Engineer: Which surface of the target does this nanobody cover? The target is a LIM zinc-binding domain-containing protein from Nitrososphaerota, or possibly one domain of it.

Target sequence: MHIFGKKEIVNCAVCGKELGRYKYKPGEEWGIEGLLCSDCHIEKTKEFMLKKVEAPDICAICGKEITGDSNKPRWQWEMEQGDLLCKSCFEKKDTDYNKKTNFCAVCNGKLSMFYYHPKPAWHIEGNLCRNCWDSKNNNR

Starting nanobody: EVKLVESGGGLVQPGGSLRLSCAASGFTFEYNPSAWYRQTPGKQRDLVAGGDNGGGTDYGDSVKGRFTISRDNTKNTVYLQMNSLKPEDTAVYYCTANIEFRDMPSMTMKSWGQGTQVTVSS

A model of the two together, with the target as the first chain:
Amino acid sequence: MHIFGKKEIVNCAVCGKELGRYKYKPGEEWGIEGLLCSDCHIEKTKEFMLKKVEAPDICAICGKEITGDSNKPRWQWEMEQGDLLCKSCFEKKDTDYNKKTNFCAVCNGKLSMFYYHPKPAWHIEGNLCRNCWDSKNNNR
Amino acid sequence: EVKLVESGGGLVQPGGSLRLSCAASGFTFEYNPSAWYRQTPGKQRDLVAGGDNGGGTDYGDSVKGRFTISRDNTKNTVYLQMNSLKPEDTAVYYCTANIEFRDMPSMTMKSWGQGTQVTVSS
């Protein structure tokens, strides 16, 4: 029993070594509770960086392993948080999105500041200029 | 009337910081996604940062880790915090929003501000 001068003893959550003044918080994704000594913090940092490098990323569109740089979907595409894309799927999605937001799906004319959403019953992929939207709507 | 007004540009030395502001009227950023683009003369506009109303963000590769987009819904204002500025960040910076109207006809309006000049010179 320690009566006076007792210091709170904190041990490394990994190696059990008594910690001095330098205590290191584990990374959030490590699943480790408590504090680490310098050596264990360095080693766990290397281990978890290696795990990220060794685990393959999977393309959210085609389902294939991403062998090059992974691409984060653009925020306008409304994909799931954390989704990653291979280069070819990213480029196709980007091209399709730019086409839908820049050109009318009916007349292929360049869209202005406004573009109009087809009704579901029209089965049109993409967006319309006002004239084409009005023409489709007026053919009731 | 929909309006976007950028401010906070200026002259800064390399390594410096600036915060750009984009105030909106006629719509709210709380419900409409926004972005920052930049343009140098003779080049097309490049994405700098984008934000949706659910907290999702996107950044251009050359600014990741240095720039942060944020939003203050009480002021109806979007911000771009720019740190560790480099000469290649020199450009006119534009705020943009895609405003959705669910009326008949349902439509989207692409809106842009006038731009604010950022100059980073040694």

Analyst: The binder's CDR3 loop runs along target Met113 to His117, pairing backbone to backbone with a strand, and reaches target Lys119 and Trp133. In CDR1, Pro33 and Ala35 rest against Trp75 on a target helix, while CDR2 meets target Lys72 and Arg74. Numbering is sequential along each chain, with no antibody scheme. All structures and shifts in binding are computed, not measured.

Engineer: With the starting design as parent, what do p.Gly50Ile and p.Met104Tyr do?

Analyst: They are predicted to diminish binding. In the parent, CDR2 Gly50 grazes target Trp75, and CDR3 Met104 lies against target Lys119 and Trp133. Both changes add bulk and might crowd these sites, but the mutant cannot be placed reliably on the target.

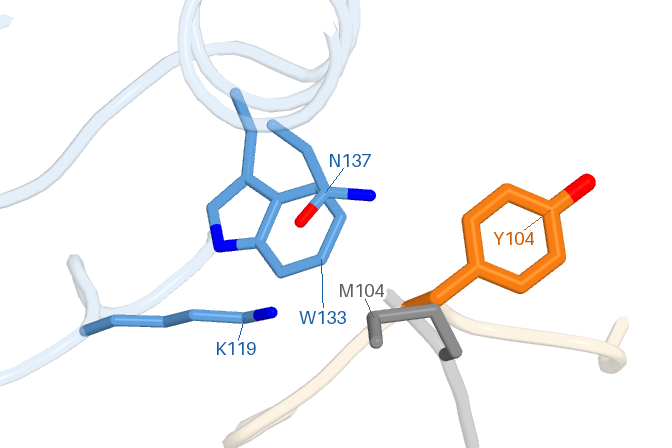
The p.Met104Tyr change beside target Lys119, Trp133 and Asn137, with the old side chain gray, the new one orange and target residues blue. The close-ups each come from a single predicted structure, whose polar contacts are dashed; the text counts only contacts that most of the models share.

Engineer: What about p.Ser34Gln with p.Asn98Asp?

Analyst: Predicted binding is weaker. The parent's Ser34 in CDR1 and Asn98 in CDR3 only brush target Trp75 and Tyr97, respectively. One change lengthens a side chain and the other adds negative charge, but with the mutant's position uncertain, the contacts do not explain the loss.

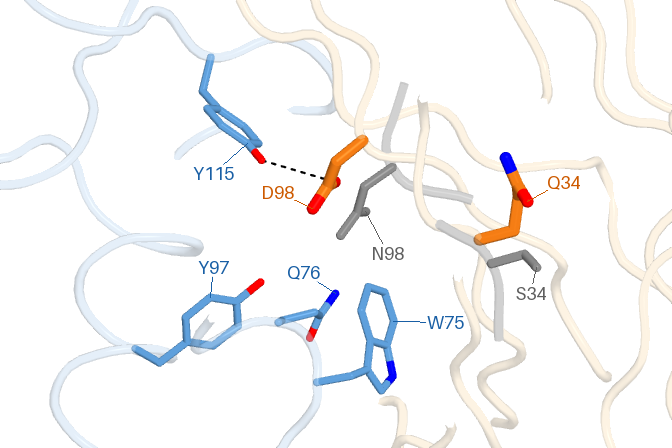
Changes p.Ser34Gln and p.Asn98Asp with target Trp75, Gln76, Tyr97 and Tyr115.

Engineer: And p.Pro33Val with p.Ser106Val?

Analyst: That pair is expected to hurt. Binder Pro33 normally sits against target Trp75, and Ser106 hydrogen-bonds to target His117. Valine lacks both proline's rigid ring and serine's hydroxyl. Either could matter, though no dependable complex emerges.

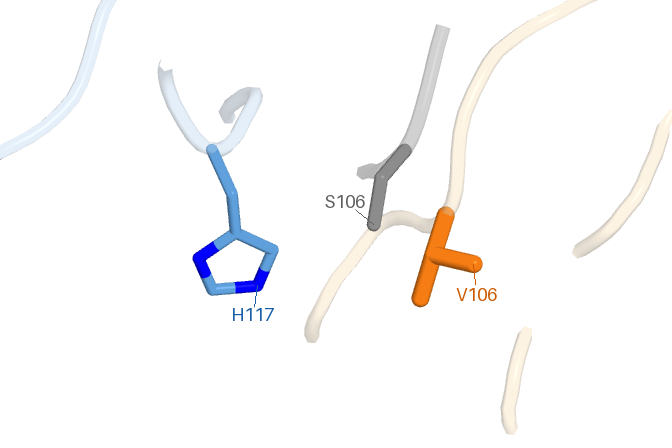
The p.Ser106Val change beside target His117.

Engineer: How do p.Thr108Val and p.Lys110Tyr fare?

Analyst: They weaken predicted binding and leave the docking uncertain. Both CDR3 positions pair with the target backbone in the parent, where Thr108 also hydrogen-bonds to target His117, and Lys110 to the backbone of target Thr101. Removing their hydroxyl and amine plausibly costs those side-chain bonds.

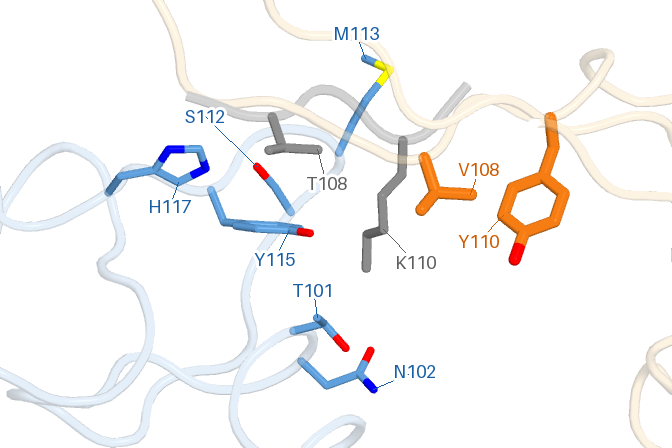
Changes p.Thr108Val and p.Lys110Tyr, overlaid on the parent's pose, with target Thr101, Met113, Tyr115 and His117.

Engineer: What happens with p.Ser106Gly and p.Thr108Ser?

Analyst: Binding is predicted to diminish. The parent's residues lie along target His117 and Tyr115. Trimming both may make this stretch too flexible, although the mutant's model is too uncertain to tell.

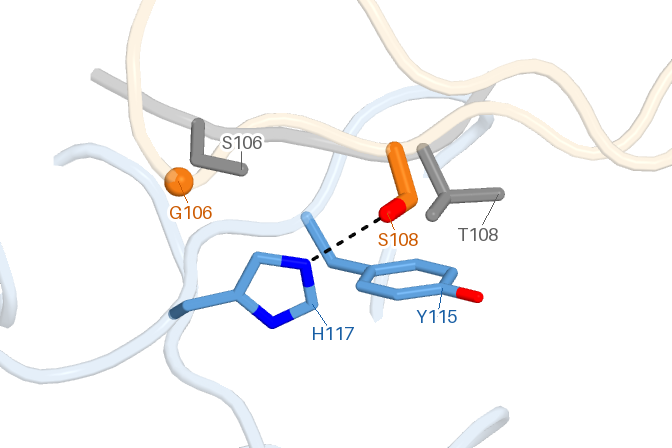
Changes p.Ser106Gly and p.Thr108Ser with target Tyr115 and His117.

Engineer: And with p.Pro105Asp and p.Met107Ile?

Analyst: Those are expected to hurt. Binder Pro105 nestles against target Tyr116 and Trp133, and Met107 against target Phe114 and Tyr116. A charge or a branched side chain may suit this aromatic surface poorly, but the new contacts are unresolved.

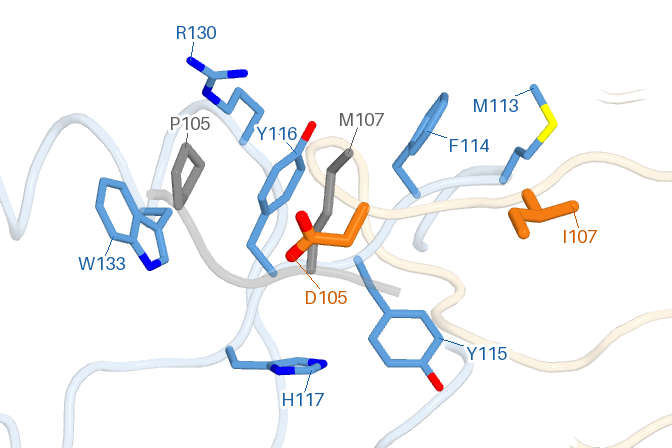
Changes p.Pro105Asp and p.Met107Ile, overlaid on the parent's pose, with target Phe114, Tyr116, Arg130 and Trp133.

Engineer: What does p.Gly51Trp do alone?

Analyst: It gives weaker predicted binding, with no trustworthy placement. Gly51 in CDR2 scarcely reaches target Trp75, and a large indole there may distort the binder itself.

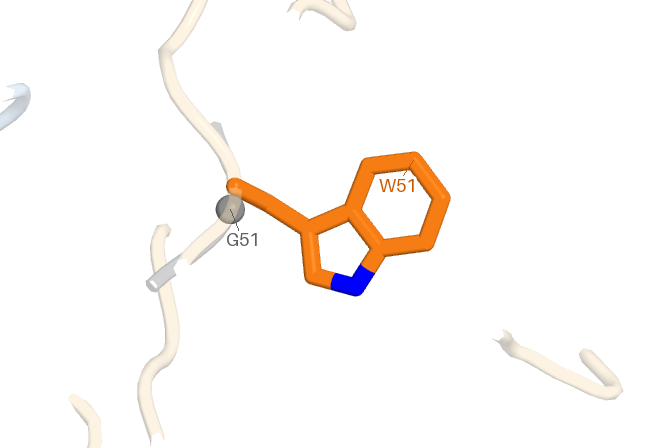
The p.Gly51Trp change, with no target residue near enough to draw.

Engineer: How about p.Gly50Tyr with p.Lys110Tyr?

Analyst: This mutant is predicted to bind more weakly. It adds a ring where glycine skirted target Trp75 and removes the amine that bonded to target Thr101. Its binding geometry is unclear, and neither change can be blamed alone.

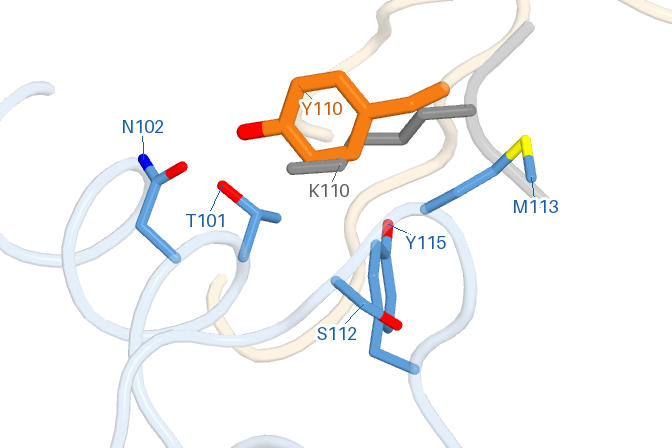
The p.Lys110Tyr change, overlaid on the parent's pose, with target Thr101, Asn102, Met113 and Tyr115.

Engineer: And p.Gly50Asp with p.Thr108Ser?

Analyst: They are expected to hurt, so the starting design remains the parent. Aspartate might bury a charge near target Trp75, while serine drops a methyl beside target Tyr115. Without a reliable complex, both explanations are tentative.

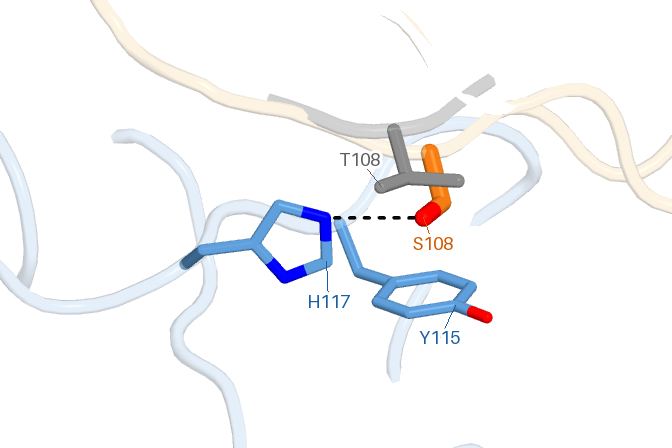
The p.Thr108Ser change beside target Tyr115 and His117.

Engineer: What about p.Asn53Thr with p.Thr108Ser?

Analyst: Together they are predicted to boost binding, and this mutant becomes the parent. In CDR2, Asn53 had no lasting contact, whereas Thr53 leans on target Glu78 and hydrogen-bonds to it through backbone and side chain. Ser108 keeps threonine's contacts. Binder Thr96 and Asn98 also settle against target Trp75, with Asn98 bonding to target Tyr97. The added contacts may explain the gain, but the two changes are not separated here.

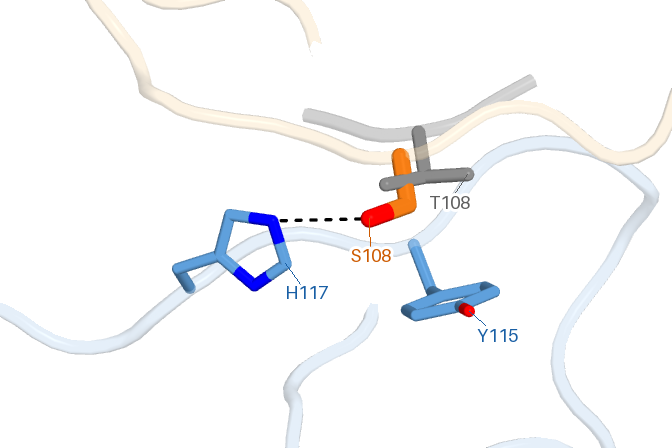
Target Tyr115 and His117 around the p.Thr108Ser change.

Engineer: How do p.Asp52Asn and p.Met104Glu fare?

Analyst: Predicted binding is far stronger, and both carry forward. Binder Asp52 held a negative charge close to target Glu78. Neutral Asn52 stays against that residue and hydrogen-bonds to the backbone of target Met79. Met104 only skimmed target Lys119 in the parent, whereas Glu104 forms a salt bridge with it and lies against target Trp133. Relieved repulsion and added attraction probably contribute, in unknown shares.

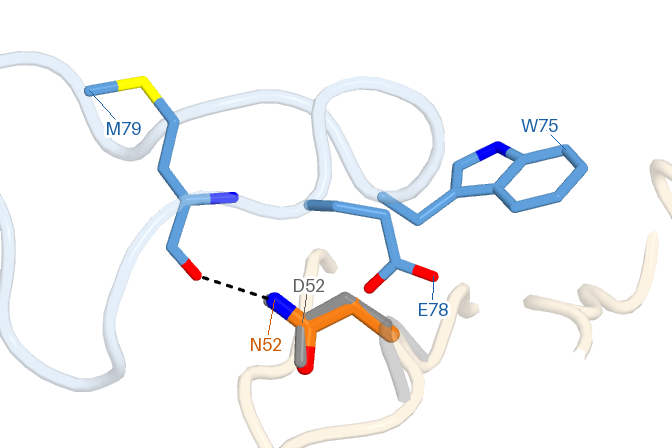
The p.Asp52Asn change with target Trp75, Glu78 and Met79.

Engineer: What comes of p.Pro33Asn with p.Gly56Arg?

Analyst: They are predicted to diminish binding, so the parent stays. Where CDR2 Gly56 hardly met target Gln81, Arg56 rests on it and bonds to the backbone of target Pro73, Arg74 and Trp77. However, Asn33 keeps only the Trp75 contact, losing target Glu78. Binder Asn52 also leaves Glu78, and framework Tyr37 loses its hydrogen bond and packing with Trp75. Those losses seem to outweigh the new bonds.

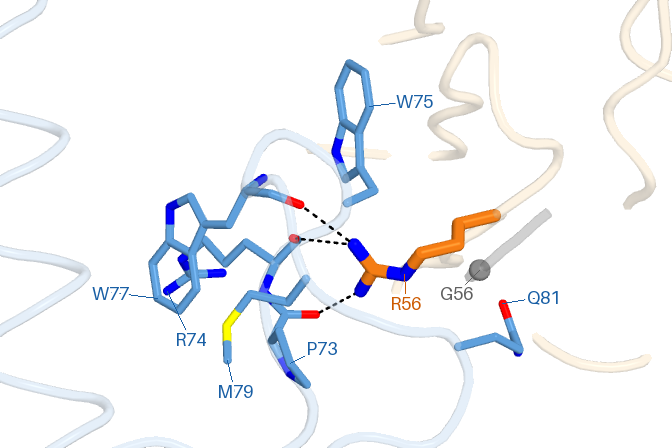
The p.Gly56Arg change with target Pro73, Arg74, Trp77 and Gln81.

Engineer: And p.Asn98His?

Analyst: Predicted binding is about the same, and the parent is kept. Histidine still touches target Trp75 and trades a hydrogen bond with target Tyr97 for one with Tyr115, apparently an even exchange.

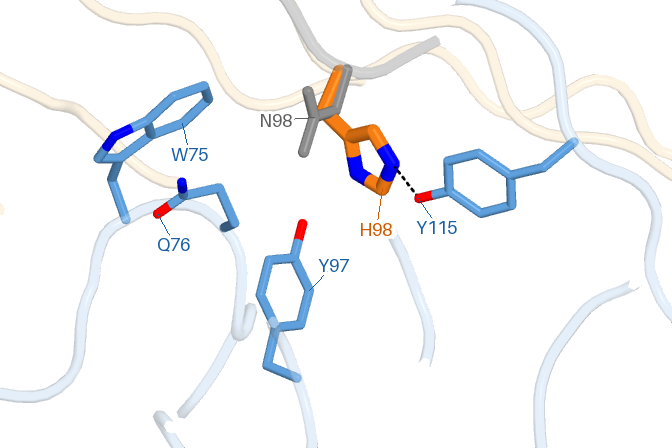
The p.Asn98His change with target Trp75, Tyr97 and Tyr115.

Engineer: What do p.Ala35Phe and p.Ser108Phe do?

Analyst: They are expected to hurt badly and are dropped. Binder Ala35 fits against target Trp75, while Ser108 lies on target Tyr115 and bonds to His117. Large rings may overfill either site, though the mutant has no credible placement to confirm it.

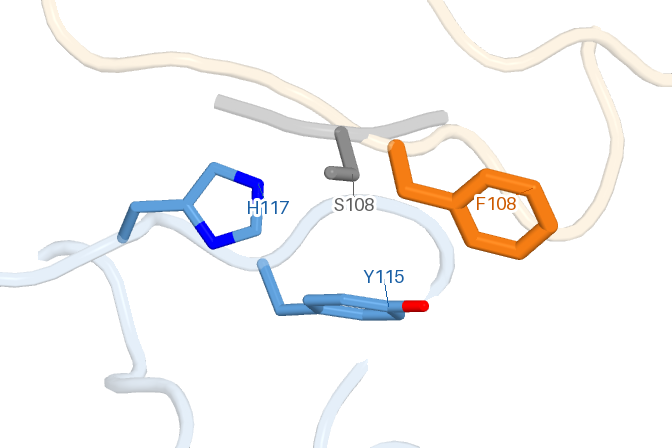
The p.Ser108Phe change beside target Tyr115 and His117.

Engineer: How about p.Ser108Thr?

Analyst: Restoring threonine is expected to help, making this the parent. It keeps serine's contacts and adds a backbone hydrogen bond to target His117. Nearby, binder Lys110 swaps a bond with target Asn102 for one with the backbone of Ser112. Threonine's branching favors extended chains and may steady the pairing.

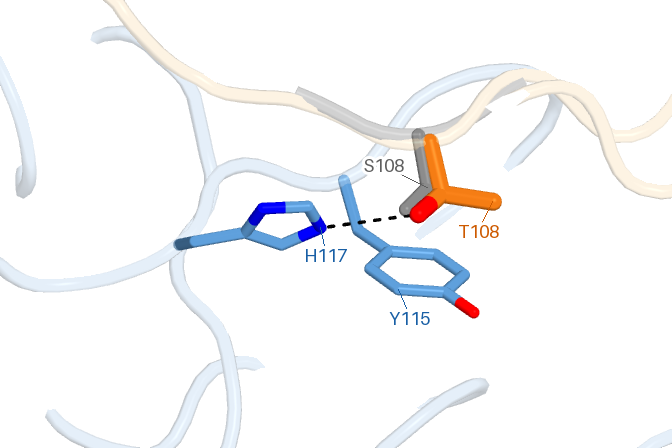
The p.Ser108Thr change beside target Tyr115 and His117.

Engineer: And p.Asn98Arg?

Analyst: It leaves predicted binding essentially unchanged and is not kept. Arginine stays against target Trp75 but loses the bond to Tyr97, while binder Lys110 switches back from target Ser112 to Asn102. The Tyr97 bond therefore looks dispensable.

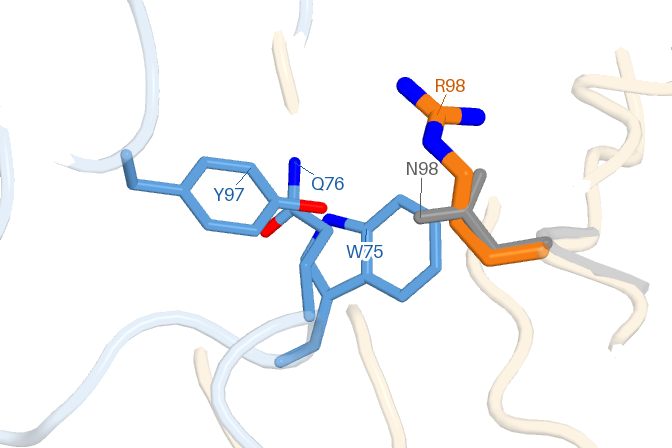
The p.Asn98Arg change with target Trp75, Gln76 and Tyr97.

Engineer: Which design ranks highest overall?

Analyst: The one carrying p.Asp52Asn, p.Asn53Thr and p.Met104Glu, with Thr108 as at the start. Its interface is confidently modelled, and its predicted binding is far stronger than the starting design's.

Final sequence: EVKLVESGGGLVQPGGSLRLSCAASGFTFEYNPSAWYRQTPGKQRDLVAGGNTGGGTDYGDSVKGRFTISRDNTKNTVYLQMNSLKPEDTAVYYCTANIEFRDEPSMTMKSWGQGTQVTVSS

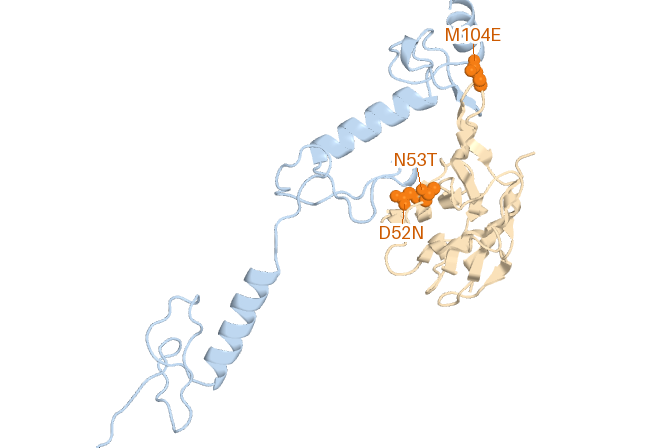
The whole final complex, with the target pale blue, the binder pale orange and side chains that differ from the start as orange spheres.

Engineer: So what does this target want from a binder?

Analyst: The predictions favor an extended CDR3 whose Ser106, Thr108 and Lys110 pair with the backbone of target His117, Tyr115 and Met113 and add side-chain hydrogen bonds. Threonine is preferred to serine at 108. Alongside them, nonpolar Pro105, Met107 and Met109 cover target Trp133, Tyr116, Phe114 and Met113.

They also favor surrounding target Trp75 with compact Pro33 and Ala35, plus Tyr37, Thr96 and position 98, where asparagine, histidine and arginine perform alike. Near target Glu78, the best design has neutral, polar Asn52 and Thr53, and opposite target Lys119 it has acidic Glu104, though none of these three changes appears alone.

The predictions argue against tryptophan at binder position 51. Less firmly, since the evidence comes from paired changes, they discourage replacing Gly50 or the prolines at 33 and 105, putting large rings at 35, 108 or 110, stripping hydroxyls from the paired CDR3 stretch, and placing a negative charge beside target Glu78.